The target is the co-chaperone protein HscB homolog from Pasteurellaceae.

Target sequence: MFNPFELFSLPVSFQLDLAMLSQQYLQLQKQLHPDNFAAASEQEQRLALQKSTQVNDAYQILKDPILRAEAILSLALQKPVDNENTTHDLAFLMQQMELREQLEEAEAQQDEQKLADLQQQTAASYQQNIAVLAEKIAQQDWTGTKQTIDRLKFIKKLQQEIERLEEKLFDF

Starting nanobody, numbered sequentially along the chain: QVQLVESGGGLVQVGGSLRLSCVVSGSFFSTRTIGWYRQAPGKRREMVADINGFYITEYAGSVKGRFTISRDNAKKTSYLQMNNVKPEDTGVYYCRLKSKSDYWGQGTQVTVSS

Backbone model:
């Protein structure tokens, strides 16, 4: 199983020192820069490029709390995380449907303040579920971890729709 | 037109504190990343901090633990709280609004003296 934490010599943990991660990422990419392999064999140049891509992919995974949590879950279950929907909390789904209805009303009324209010609610929901995610991982509640990851994906999708409408309606 | 106006710069003693403000007008704000950059004389402009629409923050290693970025979406304003300042914090501080294209303010000077 691919372990992105190992590339940066970090423990498998949801809590992560992002400044240290960024420093280690930059150091690795400096070492792997093509200029350092200009006199190397074609095979060595290919391996450096492959490693640089792997390092970049691992960095993107660890920097994003959702991808980081999926990596932790995948490592704990010793299998890839399934993207298929599972049981969702009905209360959460009803809340998401209400927020999307409000989004449609804001679009119809071209109401910039309503979109900003929706973004604030969406950001609050995101922060709340990030805290829940950290707790579920610490408890090794992998079913709860998967459920919370799925909630966060819904929340990010709603934010993307808010941003798209802001750009459509109010980007001059 | 989009405008970003920084304020709050000035002279501050080593170890002191300063709060910078950036007011954004002419653009939607709440989903967009806003950040602070700085440029010392003869050096490249470097990232200091940014904050996105989910209030997730990122800091340069040199300022982490000392500076705090925040935002007030109702006022379309970002703040940079600078604590325990050092001589190397001297420079012009610019705010940046990330959208389809980047928008920059004119900058505000911060000078750290002993």
């Amino acid at each position: 199983m691919f372990n992105p934490f190992e590339l940066f010599s970090l423990p498998v943990s949801f809590q992560l020192d992002l400044a240290m991660l960024s420093q280690q990422y930059l150091q690795l990419q400096k070492q792997l820069h093509p200029d350092n392999f200009a006199a190397a064999s074609e095979q060595e140049q290919r391996l450096a490029l492959q490693k640089s891509t792997q390092v970049n992919d691992a960095y993107q995974i660890l920097k994003d709390p959702i991808l980081r949590a999926e990596a932790i879950l995948s490592l704990a279950l010793q299998k890839p995380v399934d993207n298929e929907n599972t049981t969702h909390d009905l209360a959460f789904l009803m809340q998401q449907m209400e927020l999307r209805e409000q989004l449609e009303e804001a679009e119809a009324q071209q109401d910039e303040q309503k979109l900003a209010d929706l973004q604030q609610q969406t950001a609050a929901s995101y922060q709340q579920n990030i805290a829940v995610l950290a707790e579920k991982i610490a408890q090794q509640d992998w079913t709860g971890t998967k459920q919370t990851i799925d909630r966060l994906k819904f929340i990010k999708k709603l934010q993307q729709e808010i941003e798209r409408l802001e750009e459509k309606l109010f980007d001059f | 037109q989009v405008q970003l106006v920084e304020s709050g710069g000035g002279l501050v003693q080593v170890g002191g504190s300063l709060r910078l403000s950036c007011v954004v007008s002419g653009s939607f704000f709440s989903t967009r990343t806003i950040g602070w950059y700085r440029q010392a004389p003869g050096k490249r402009r470097e990232m200091v901090a940014d904050i996105n629409g989910f209030y997730i923050t990122e800091y340069a290693g040199s300022v982490k633990g000392r500076f705090t970025i925040s935002r007030d979406n109702a006022k379309k304003t970002s703040y940079l709280q600078m604590n325990n300042v050092k001589p190397e914090d001297t420079g012009v501080y610019y705010c940046r609004l990330k959208s389809k294209s980047d928008y920059w303010g004119q900058g505000t000077q911060v000078t750290v003296s002993s």

All structures and binding outcomes here are computed by a model rather than measured.

Problem: How does G26E/S30A/R32H, in the binder's CDR1, compare with the starting sequence?

Solution: It ranks far lower, with no reliable pose. In the parent sequence, G26 grazes target F172, S30 rests against target A116 and Q119, and R32 forms a salt bridge with target D171. Histidine is mostly neutral and glutamate adds negative charge, so both may suit this acidic patch poorly.

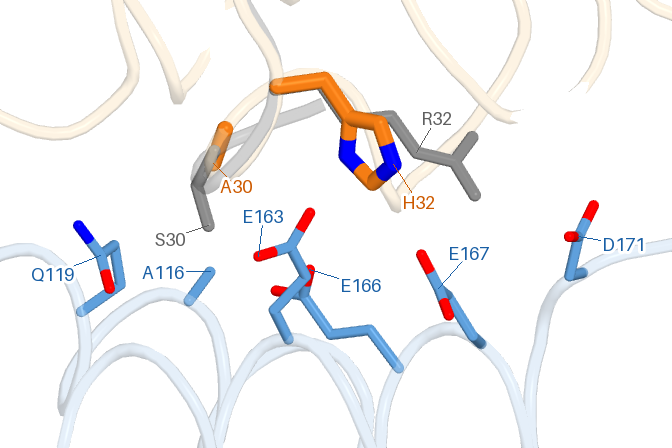
S30A and R32H near target A116, Q119 and D171, with old side chains gray, new ones orange and target residues blue. These views use one predicted model apiece and draw its polar contacts as dashes; the discussion ignores those that don't recur across predictions.

Problem: What does G53V/K100L, spanning CDR2 and CDR3, do?

Solution: Predicted binding is sharply reduced, and the model cannot place the binder confidently. The backbone of G53 hydrogen-bonds to target Q119, an approach that branched valine could crowd. Leucine also cannot replace the salt bridge from K100 to target D171.

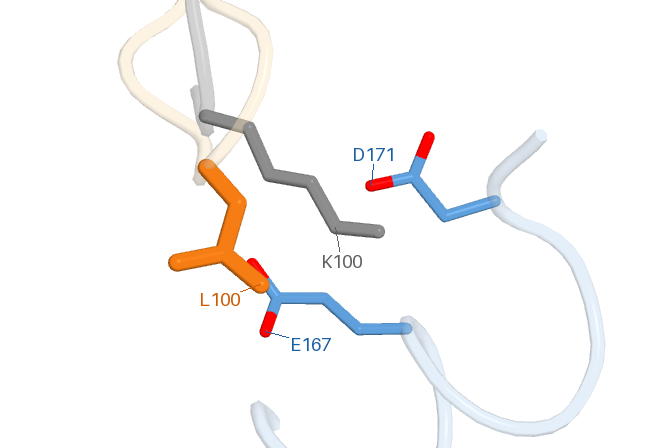
K100L beside target E167 and D171.

Problem: How does the CDR1 pair T31Q/R32K fare?

Solution: The modelled interaction gets much weaker, leaving the pose uncertain. T31 sits against target Q119, I162 and E163 and hydrogen-bonds to E166, so longer glutamine may not fit. Lysine keeps the charge of R32 but may lack the reach or geometry for target D171.

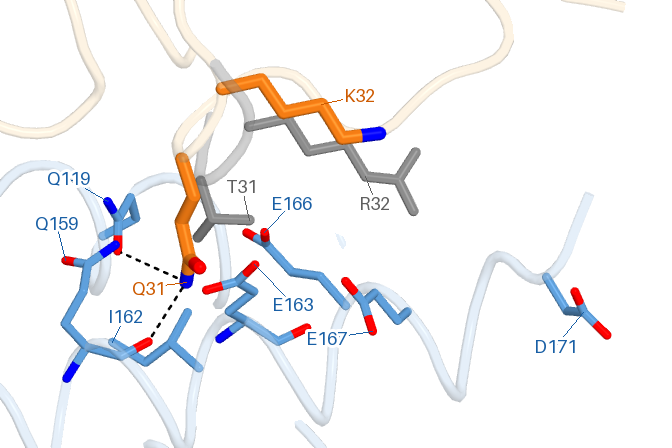
T31Q and R32K with target Q119, I162, E166 and D171.

Problem: What follows from F28W/Y55D, in CDR1 and CDR2?

Solution: The variant is a far poorer predicted binder, without a dependable pose. F28 lies against target E112, L115 and E166, and Y55 against target A123. Tryptophan may be too bulky, while aspartate replaces a ring with a charge that could be costly beside alanine.

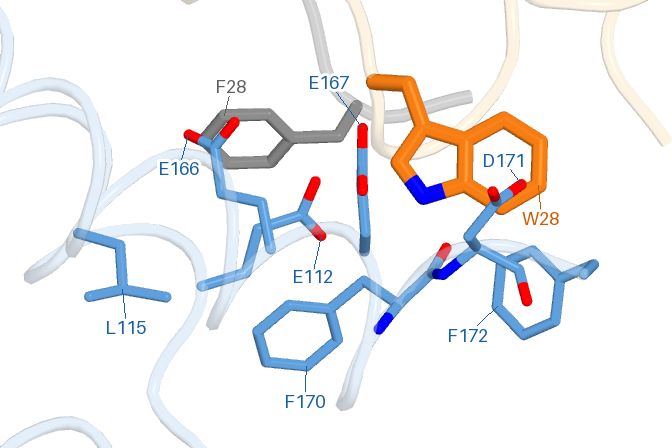
F28W near target E112, L115 and E166.

Problem: Where does S30M/T31W/I56L, also in CDR1 and CDR2, rank?

Solution: It ranks far lower and has no convincing placement. Small S30 and T31 both touch target Q119, where methionine and tryptophan would need much more room. Leucine is a milder change, though it could alter how position 56 meets target Y126.

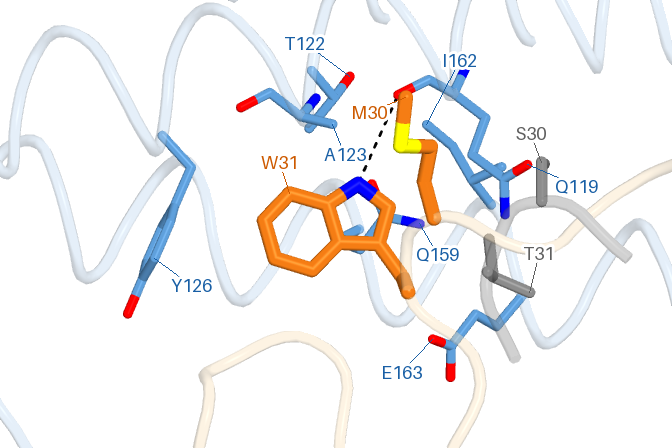
T31W and S30M with target Q119, I162 and E163.

Problem: What is the effect of F28I/T31Q/Y55L across the same loops?

Solution: The result is a large predicted loss, with the pose unresolved. Aliphatic side chains replace the rings that meet target L115 and A123, and the T31 hydroxyl near target E166 disappears. Both variants containing T31Q fare badly, which casts suspicion on it without isolating it.

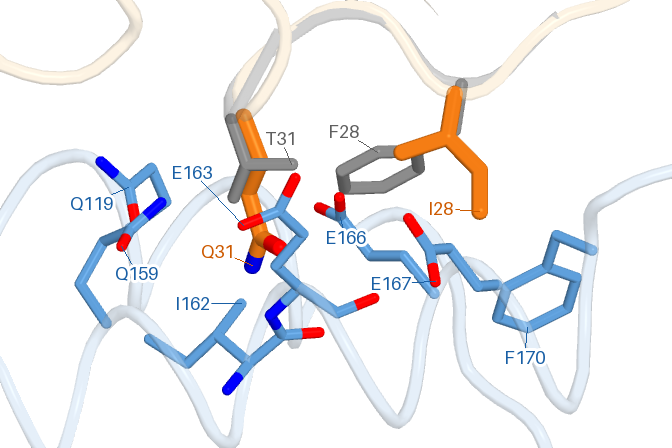
T31Q and F28I near target Q119, I162 and E166.

Problem: How does the binder respond to F28Y/F54P?

Solution: Predicted binding is greatly reduced, and no trustworthy pose emerges. Tyrosine adds only a hydroxyl in CDR1. In CDR2, F54 covers target T122, A123, Y126 and Q159, and its backbone hydrogen-bonds to Q127. Proline removes that aromatic ring and constrains the backbone, making it the likelier cause.

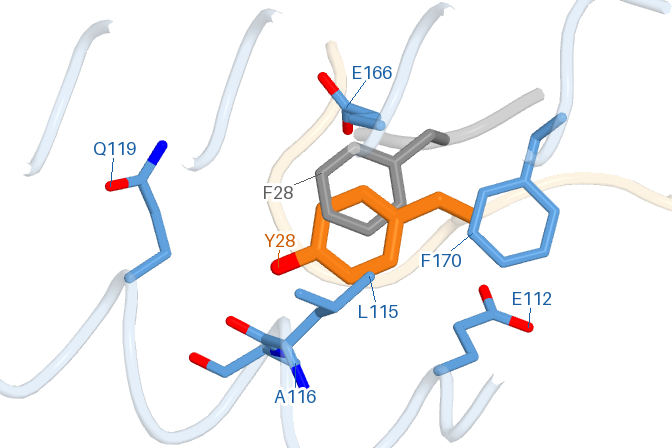
F28Y beside target E112, L115 and E166.

Problem: What happens with G26R/F28Y in CDR1?

Solution: The variant ranks higher and becomes the parent sequence. Position 28 trades target E112 and L115 for E163, E167 and D171, keeping E166. Tyrosine's hydroxyl may suit these polar neighbors. R26 only grazes target F172, as glycine did, so direct contacts reveal little about its role, though its charge may complement the acidic surface. The gain belongs to the pair, and comes despite framework K64 losing its salt bridge to target D17.

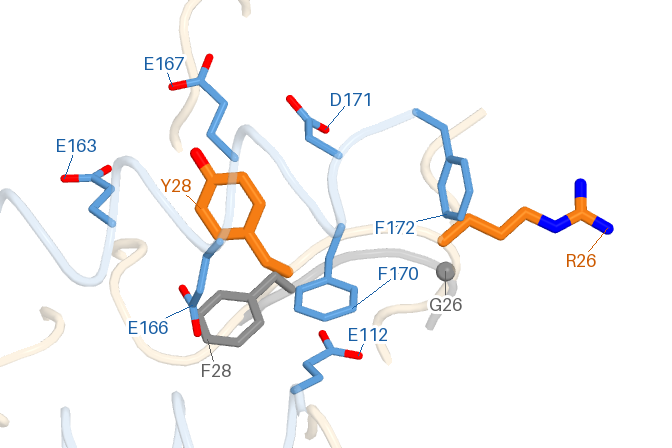
F28Y and G26R with target E163, E166, E167, D171 and F172.

Problem: How does Y28L/Y55G compare with this parent sequence?

Solution: It is a much poorer predicted binder, and its placement is unclear. Leucine offers no polar group to target E163, E166, E167 and D171, which surround Y28. Glycine removes the side chain touching target A123 and may loosen CDR2.

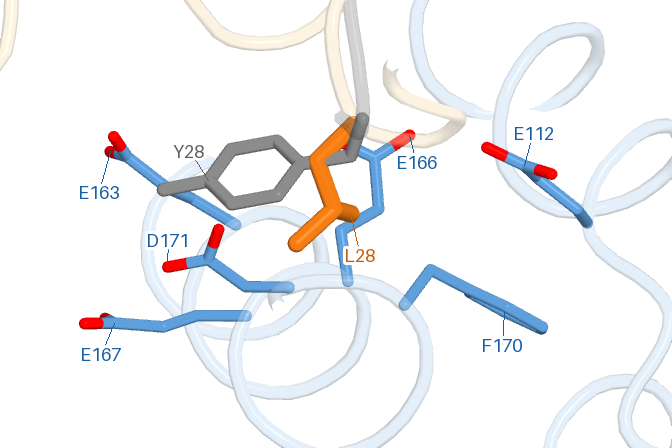
Y28L near target E163, E166, E167 and D171.

Problem: What comes of Y28N/F54L/Y55N, in CDR1 and CDR2?

Solution: Predicted binding is improved, and these edits join the parent sequence. The pose shifts. N28 sits against target E112, A116 and E166 and hydrogen-bonds to E166, while R26 now forms salt bridges with target E112, E166 and D171. The smaller residue at 28 may let arginine reach them.

L54 keeps the contacts of F54 with target A123, Y126 and Q159 and adds T122 and K156, but loses the backbone hydrogen bond to Q127. N55 gives up target A123 and has no lasting partner. S30 loses its packing against target A116 and Q119 and a hydrogen bond to E166. The new salt bridges plausibly offset these losses, though no single edit can be credited.

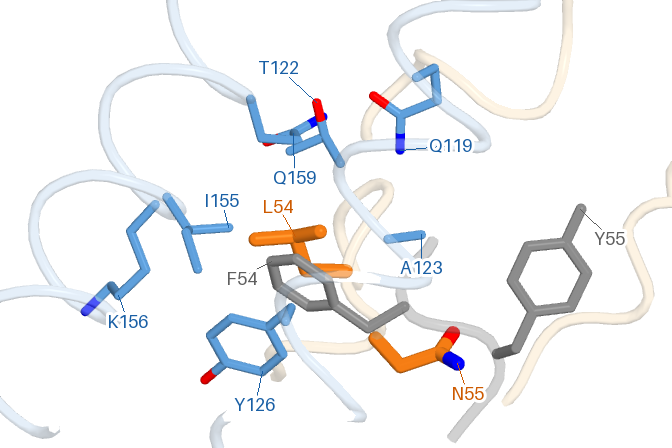
F54L and Y55N with target T122, A123, Y126, K156 and Q159.

Problem: What does R26I/R32F, in CDR1, do to this parent sequence?

Solution: The modelled interaction gets far weaker, and the pose becomes unreliable. R26 pairs with target E112, E166 and D171, while R32 touches E166 and also pairs with D171. Two hydrophobic replacements cannot form salt bridges, probably leaving those carboxylates poorly compensated.

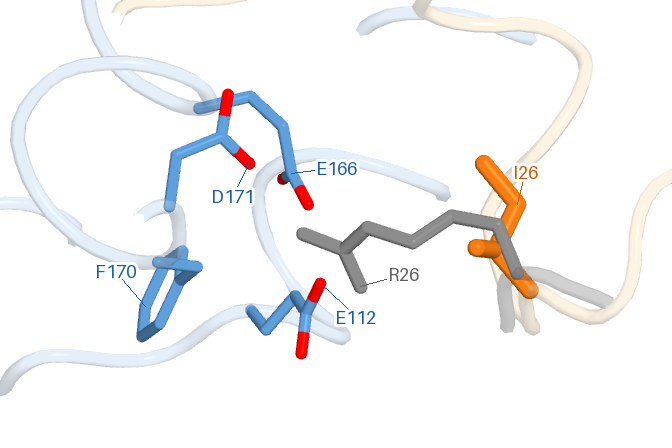
R26I beside target E112, E166 and D171.

Problem: Where does R32S/G53K/L54A, across CDR1 and CDR2, rank?

Solution: It ranks much lower, with no credible pose. Serine cannot keep the salt bridge to target D171, and lysine may obstruct the backbone approach of G53 to target Q119. Alanine would cover little of the surface that L54 occupies around target A123 and Y126.

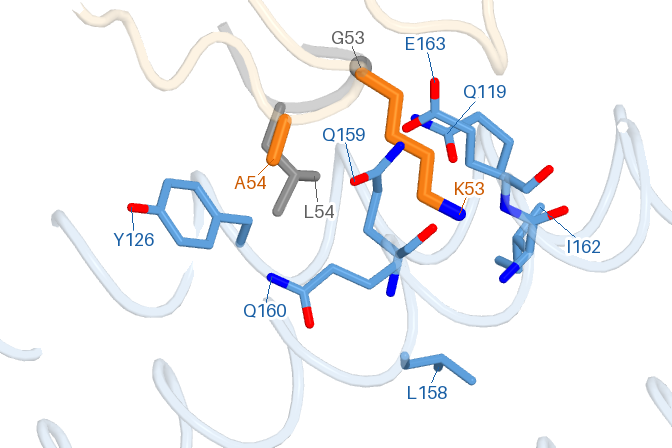
L54A and G53K near target Q119, Y126 and Q159.

Problem: How does T31I/G53S/L54V, in the same loops, fare?

Solution: A large predicted loss follows, and the binder's position is left in doubt. T31 now touches target Q119 and I162, with a backbone hydrogen bond to Q159. Isoleucine there and serine at 53 both add bulk near target Q119, while valine may fall short of the surface L54 reaches. Even modest size changes may matter in combination.

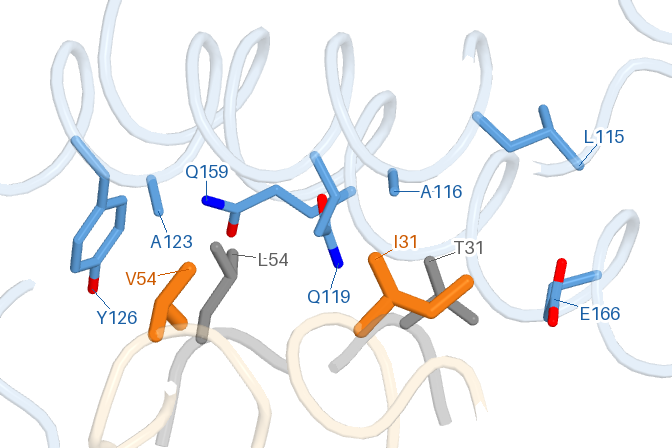
L54V and T31I with target Q119, A123, Y126 and Q159.

Problem: What is the result of R26Y/N52R/I56Y, in CDR1 and CDR2?

Solution: Predicted binding is strongly reduced, with no settled pose. Tyrosine lacks the charge that ties R26 to target E112, E166 and D171. N52 only brushes target Q159, and I56 rests on target Y126 and K156. Enlarging both could crowd CDR2, and arginine might be repelled by target K156.

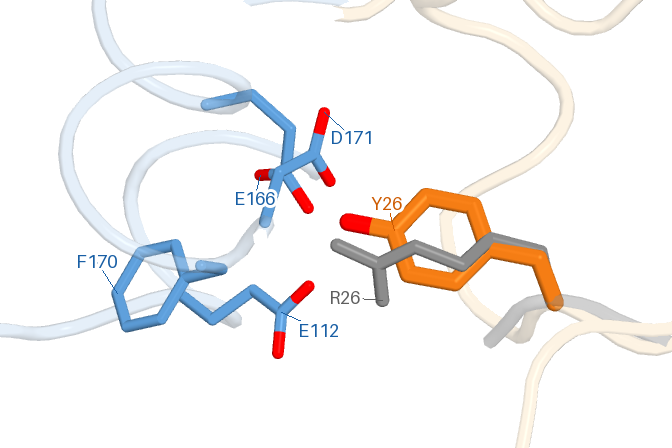
R26Y near target E112, E166 and D171.

Problem: How does T31S/R32K/L54W, across those loops, compare?

Solution: It is a far poorer predicted binder, and the model finds no firm placement. Serine drops a methyl group near target Q119 and I162, lysine may weaken the pairing with target D171, and tryptophan may overfill the site by target Y126. R32K appears in two low-ranking variants, but never alone.

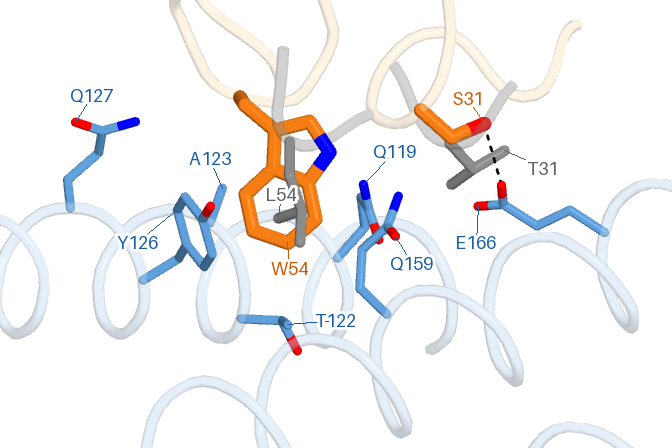
L54W and T31S with target Q119, A123, Y126 and Q159.

The best design carries G26R/F28N/F54L/Y55N relative to the start. It ranks far higher than the starting sequence, and its predicted interface is confident.

Final sequence: QVQLVESGGGLVQVGGSLRLSCVVSRSNFSTRTIGWYRQAPGKRREMVADINGLNITEYAGSVKGRFTISRDNAKKTSYLQMNNVKPEDTGVYYCRLKSKSDYWGQGTQVTVSS

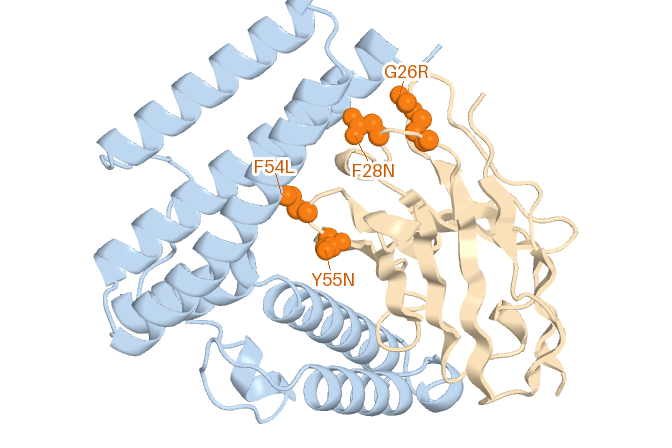
The final complex, with the target pale blue, the binder pale orange and side chains that differ from the start as orange spheres.

The predictions favor positive charge in CDR1 facing the target's acidic E112, E166 and D171. Binder R26 and R32 supply it, alongside small, polar N28. They also favor compact residues along the target's helices: binder S30, T31 and G53 hydrogen-bond through their backbones to target Q119 or Q159, and binder T33 hydrogen-bonds to target E163.

In CDR2, the favored design uses medium-sized hydrophobic residues, L54 and I56, against target Y126 and K156, while position 55 needs no steady contact. Framework K64 adds contacts with target Y25, N56 and Y59, and framework R66 with target L26.

The predictions disfavor variants that replace the CDR1 arginines, alter T31, add a side chain at G53, or put proline, a smaller residue than leucine, or tryptophan at position 54. Because every variant combines edits, these preferences remain inferences about individual positions.